Student: The target is a bacterial HPr-rel-A system PqqD family peptide chaperone: MKINPNLAINDTGFAFDPMTGHSYTLNSVALEIVQRLKQGQTEEEIATGLADEFDADPVIILKDLLDFIEILRNYELLEHE

The starting minibinder is: QNLPPNGGYIKPDAVKSEEIFKETLKQEVDFLKELLKEGIITEEEYEIYYNRAFSRKEADFEEYKKLAQ

Computed backbone of the complex, before any changes:
């Protein structure tokens, strides 16, 4: 599973999908998650990296991450693969 | 706020005024211009994406006006 490769994102958390014309505001955690998805990281890799960054439990991080990814899917910001 | 208590947050941007329309569209156009300059999209694709972004902002602003005023 990966992010739509056409999603444009800047450092302030502004995101733009040229395919739909929609734009979005992301918080700092969301921005990092989406950037890692664009890089091709898996959910497990992202959860491990965030847990290390925030000194947090990766099981809890993974649950929150999967909830966020479902929100991205609802906005049609993911590619199925 | 920067702590990850519940993961990431994403919200669709609203078009509540002509000022927000212009500001949001400018940011989107800046992305498109950069993609064009780097050769990632063609000039034809630039026009398609620009028109799509403009039309989306237009529709969102009309919807806001109907609901609010």
């Amino acid at each position: 599973m990966k992010i739509n490769p056409n999603l444009a994102i800047n450092d302030t958390g502004f995101a733009f999908d040229p395919m739909t014309g929609h734009s979005y505001t992301l918080n700092s955690v969301a921005l990092e998650i989406v950037q890692r998805l664009k890089q091709g990281q898996t959910e497990e890799e992202i959860a491990t990296g965030l847990a290390d960054e925030f000194d947090a439990d990766p099981v809890i991080i993974l649950k929150d991450l999967l909830d966020f990814i479902e929100i991205l899917r609802n906005y049609e910001l993911l590619e199925h693969e | 706020q920067n702590l990850p208590p519940n993961g990431g947050y994403i919200k669709p941007d609203a078009v509540k005024s002509e000022e927000i329309f212009k500001e949001t569209l400018k940011q989107e156009v800046d992305f498109l211009k950069e993609l064009l300059k780097e050769g990632i999209i063609t000039e034809e694709e630039y026009e398609i994406y620009y028109n799509r972004a403009f039309s989306r902002k237009e529709a969102d602003f009309e919807e806001y006006k109907k609901l609010a005023q």

Tutor: All structures and binding effects here are computed, not measured.

Student: The first trial puts lysine in place of binder Gly7, which grazes target Asn27, Val29 and Asp64, and tyrosine in place of Ile10, which rests against target Tyr24, Leu26, Phe68, Leu72 and Tyr75. What would you expect?

Tutor: Expect much weaker binding, with no reliable pose. Tyrosine may crowd that hydrophobic pocket, but either swap could be responsible.

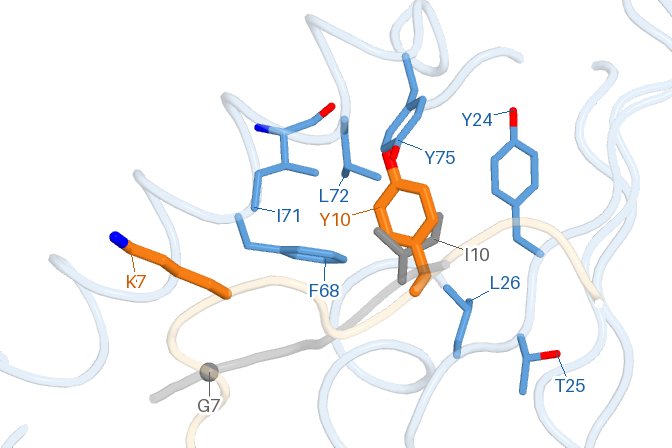
Tyrosine at 10 and lysine at 7, with target Tyr24, Leu26 and Phe68 (old side chains gray, new orange, target blue). Throughout, dashed lines are the polar contacts of just the one model drawn; the discussion ignores those that don't recur across predictions.

Student: Binder Glu28 touches target Phe14 and Phe16 and hydrogen-bonds to Ser23. How does proline in its place alter the interaction?

Tutor: The predicted interaction is greatly diminished, and no pose is trustworthy. Proline probably disrupts the first helix.

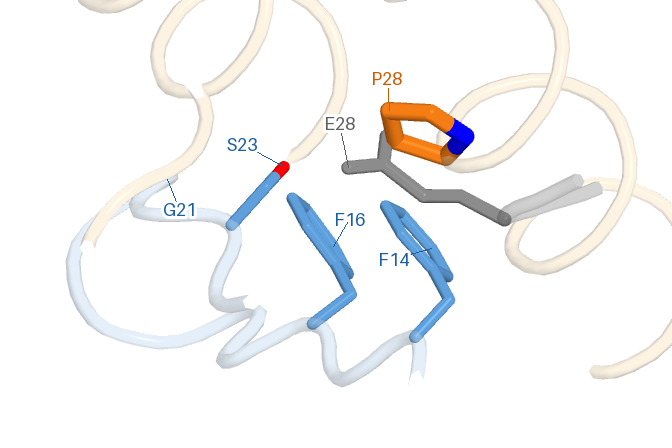
Proline at 28, with target Phe14, Phe16 and Ser23.

Student: Binder Arg56 lies against target Gly21 and His22. Is binding diminished with glycine in its place?

Tutor: Yes, in the prediction, and the pose becomes uncertain. Glycine removes the side chain and may loosen the second helix.

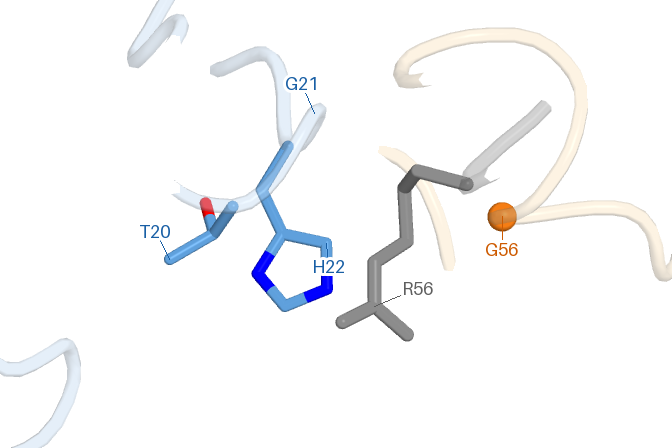
Glycine at 56, with target Gly21 and His22.

Student: What about lysine in place of Pro4, which brushes target Val29, and arginine in place of Tyr49, which covers target Pro18 and Met19?

Tutor: Expect weaker binding. The binder sits differently, and neither new residue keeps a steady contact. Losing the ring against that nonpolar loop may contribute.

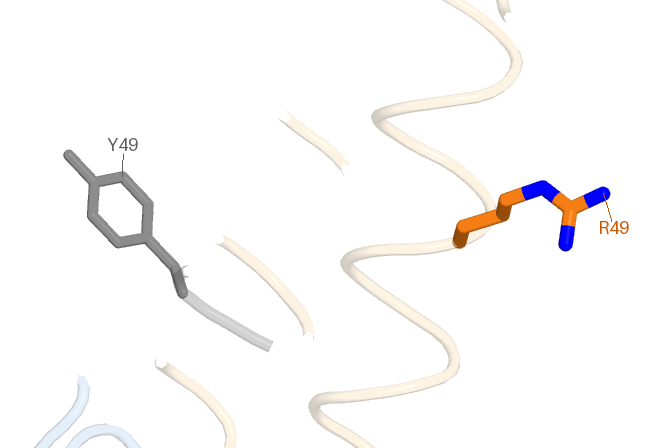
Arginine at 49, with the old binder laid onto the new pose.

Student: Binder Thr24, in the first helix, touches target Phe14. How does isoleucine in its place alter things?

Tutor: The predicted interaction is enhanced, making this the current lead. Ile24 touches the same ring, which probably prefers hydrocarbon to threonine's hydroxyl.

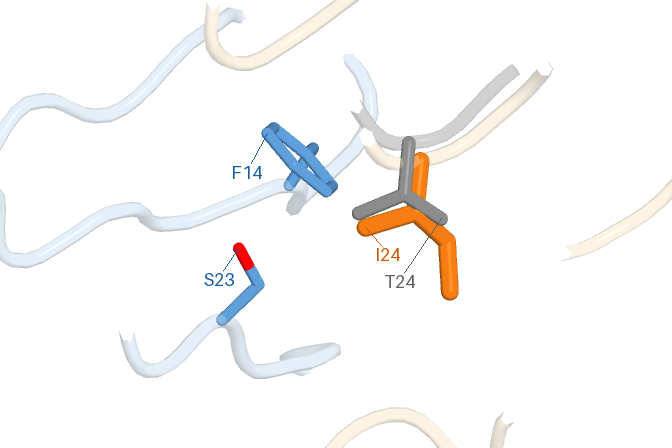
Isoleucine at 24, with target Phe14 and Ser23.

Student: Does serine in place of Arg56, beside target Gly21 and His22, diminish the current lead's binding?

Tutor: Yes, as modelled. Ser56 hydrogen-bonds to target Gly21's backbone but loses His22. Despite gains elsewhere, arginine's reach seems to be missed.

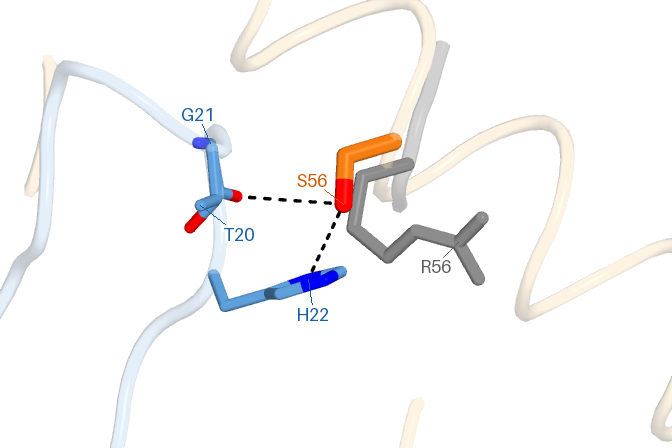
Serine at 56, with target Gly21 and His22.

Student: Next come methionine in place of Pro5, which has no lasting target contact, and isoleucine in place of Ala53, which touches target Phe16. Your expectation?

Tutor: Expect far weaker binding, without a dependable pose. Isoleucine may not fit where alanine did, though the swaps aren't separated.

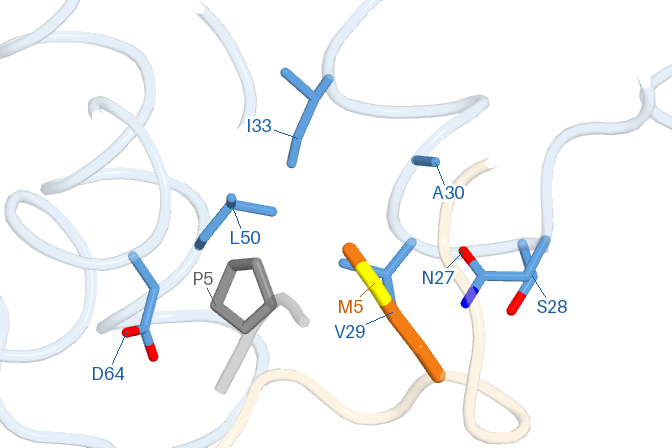
Methionine at 5, laid onto the earlier pose, with target Val29, Ala30 and Ile33.

Student: Binder Lys11 pairs backbones with target Thr25, while Phe31 contacts target Ala8, Ile9, Asn10, Phe14 and Phe16. What do glutamate in place of Lys11 and isoleucine in place of Phe31 do?

Tutor: They enhance the predicted interaction and join Ile24 in the current lead. Glu11 keeps the pairing, and Ile31 touches only the two phenylalanines. Binder Tyr9 and Ile10 make firmer contact with target Asn27 and Leu72, respectively. The binder may seat better, but neither swap alone can be credited.

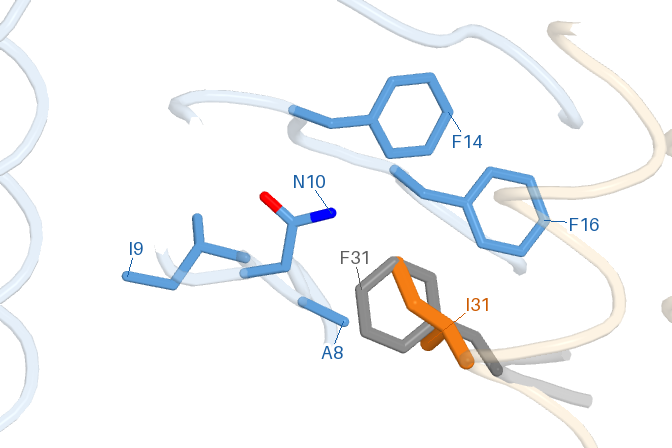
Isoleucine at 31, with target Ala8, Asn10, Phe14 and Phe16.

Student: Is binding diminished with methionine in place of Ile31, on those phenylalanines, and leucine in place of Arg56, on target Gly21 and His22?

Tutor: Yes, by prediction. Met31 reaches target Ala8, Ile9 and Asn10 but leaves Phe16, while Leu56 keeps arginine's neighbors. Losing either the Phe16 contact or the charge could matter.

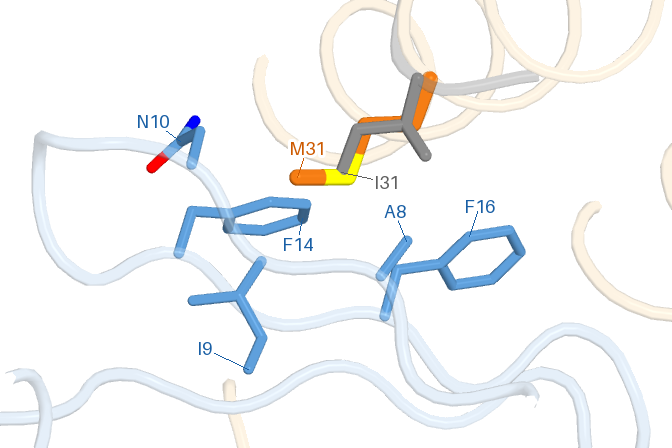
Methionine at 31, with target Ala8, Phe14 and Phe16.

Student: Binder Tyr9 leans on target Asn27 and hydrogen-bonds to it through its backbone. What would you expect from proline in its place?

Tutor: Expect much weaker binding. Pro9 touches target Phe68 and keeps the backbone pairing, but its other Asn27 bond goes, and binder Ile10 loses target Leu72. Proline's missing amide hydrogen is a likely cause.

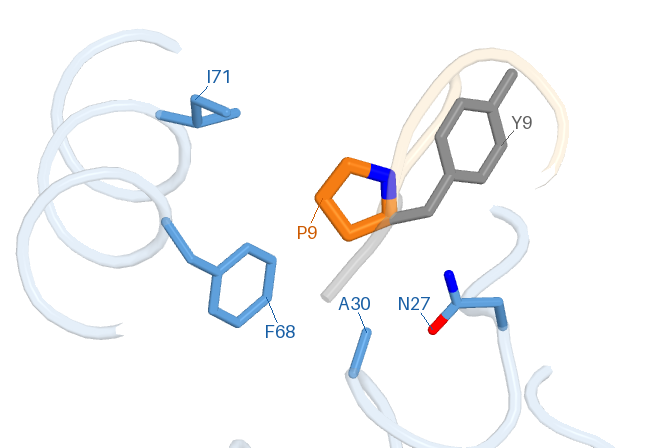
Proline at 9, with target Asn27 and Phe68.

Student: How does proline in place of Tyr9, again at target Asn27, fare alongside tyrosine in place of Asn2, which skims target Phe54?

Tutor: The modelled interaction is greatly diminished, and the pose shifts. Tyr2 meets target Val29, Phe54, Ala56 and Ile61 and hydrogen-bonds to Asp64. But Pro9 moves to target Tyr24 and Tyr75, and binder Ile10 loses much of its pocket, which probably outweighs those gains.

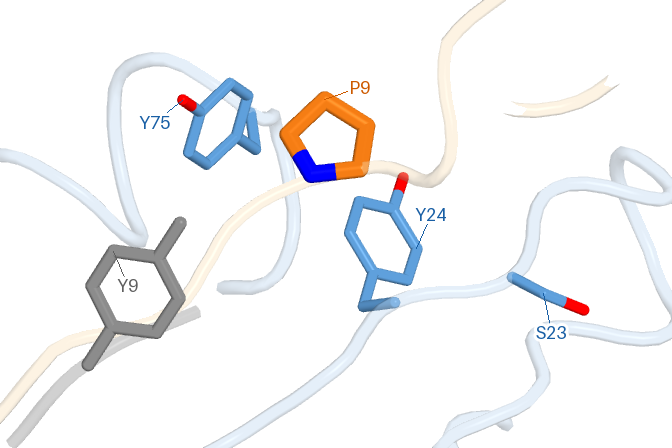
Proline at 9, with target Tyr24 and Tyr75 and the old binder laid onto the new pose.

Student: Is binding diminished by asparagine in place of Gly7, the loop residue grazing target Asn27, Val29 and Asp64?

Tutor: No, it is predicted to stay about the same, so the current lead stands. Asn7 rests on target Asp64, apparently adding little.

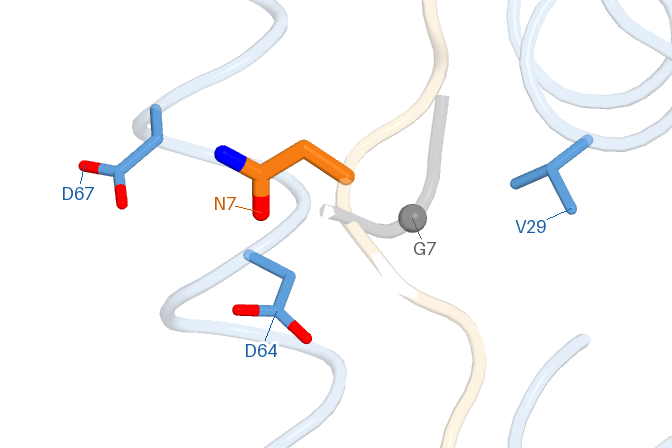
Asparagine at 7, with target Val29 and Asp64.

Student: What about tyrosine in place of Asn2, near target Phe54, with methionine in place of Ile10, in the pocket around target Leu26?

Tutor: Expect weaker binding. Tyr2 touches target Phe54 and Ile61, and Met10 adds Leu77. Binder Tyr9 tilts toward target Phe68 and Ile71, losing an Asn27 bond, which may offset the gains.

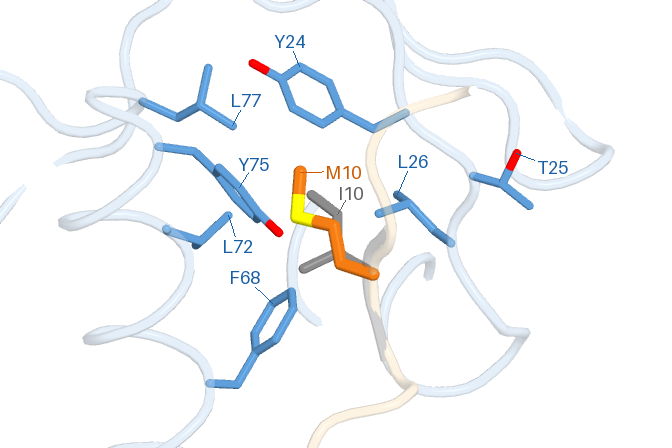
Methionine at 10, with target Leu26, Phe68 and Leu77.

Student: How do leucine in place of Gln27, which touches target Phe14, and lysine in place of Asn51, which has no steady target contact, alter the interaction?

Tutor: They leave it essentially unaltered in the model and aren't kept. Leu27 still meets target Phe14, and Lys51 finds no lasting partner.

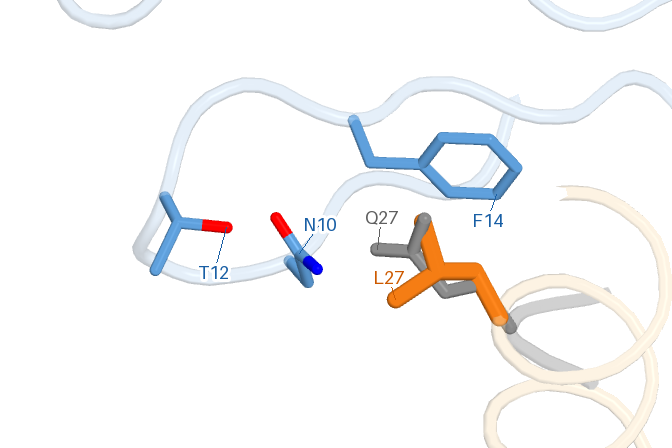
Leucine at 27, with target Asn10, Thr12 and Phe14.

Student: Is binding diminished with methionine in place of the pocket's Ile10 and aspartate in place of Glu28, which lies on target Phe14 and Phe16?

Tutor: Yes, as computed. Met10 adds target Leu77 and a backbone hydrogen bond to Tyr75. Asp28 keeps both rings and bonds to target Ser23. However, binder Asp13 loses its side-chain bond to that serine and Ile31 leaves target Phe16, so the rearrangement may cost more than it adds.

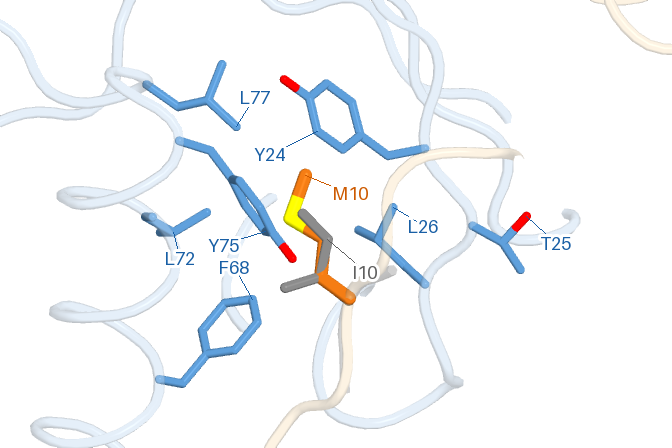
Methionine at 10, with target Tyr24, Tyr75 and Leu77.

Student: And methionine in place of Ile10 alone, in that same pocket?

Tutor: Expect weaker binding. Met10 keeps every neighbor and adds target Ile71 and Leu77, so the contacts don't explain it. Perhaps compact, branched isoleucine fits better than a flexible chain.

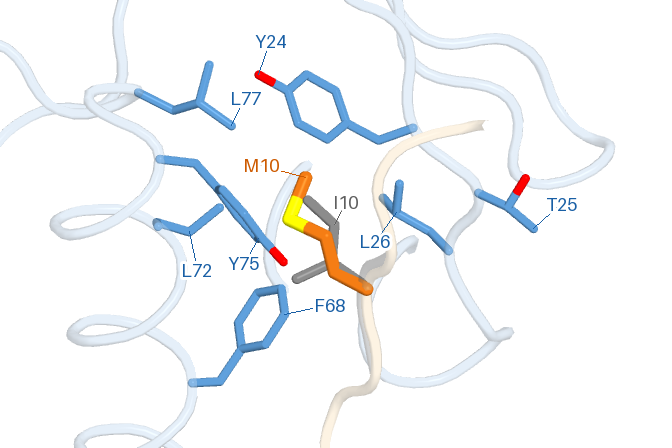
Methionine at 10, with target Phe68, Leu72 and Leu77.

Student: Binder Gly8 lightly touches target Asn27, Val29, Ala30, Ile33 and Phe68, and Leu32 contacts target Phe16. What do serine in place of Gly8 and threonine in place of Leu32 do?

Tutor: The predicted interaction is greatly diminished, leaving no credible pose. Serine may crowd the loop, or threonine may cover target Phe16 poorly.

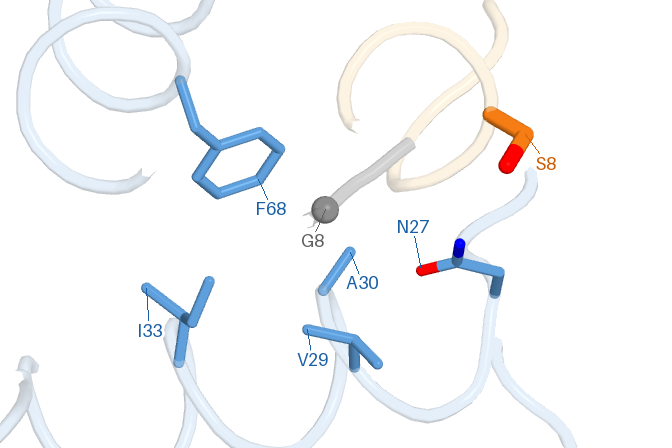
Serine at 8, laid onto the earlier pose, with target Asn27, Ala30 and Phe68.

Student: Which design is best overall?

Tutor: The one carrying Glu11, Ile24 and Ile31, with a confidently modelled interface and far better predicted binding than the start: QNLPPNGGYIEPDAVKSEEIFKEILKQEVDILKELLKEGIITEEEYEIYYNRAFSRKEADFEEYKKLAQ

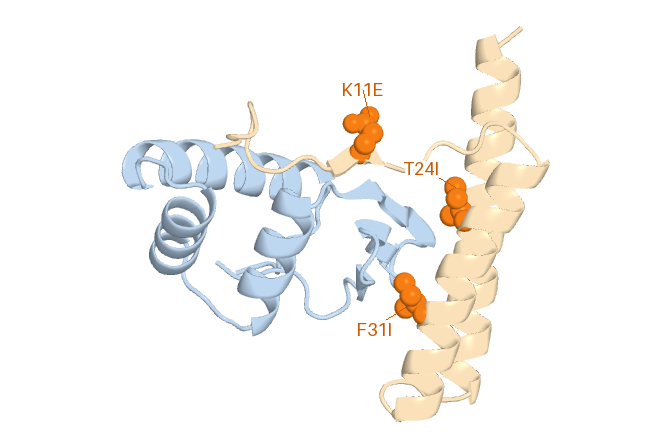
The final complex, target pale blue and binder pale orange, with changed side chains as orange spheres.

Student: So what does this target want?

Tutor: The predictions favor a binder segment whose backbone bonds to target Asn27, Thr25 and Ser23 through positions 9, 11 and 13, with isoleucine at 10 in the pocket formed by target Tyr24, Leu26, Phe68, Leu72 and Tyr75.

Over target Phe14 and Phe16, they favor nonpolar side chains: the best design uses Ile24, Ile31, Leu32 and small Ala53. It also keeps Tyr49 on target Pro18 and Met19, and long, charged Arg56 against target Gly21 and His22.

They disfavor proline at 9 or 28, methionine at 10, and glycine or serine at 56. Enlarging Gly8 or Ala53 is suspect, though each was tried only alongside another swap. Extra contacts alone don't promise better predicted binding.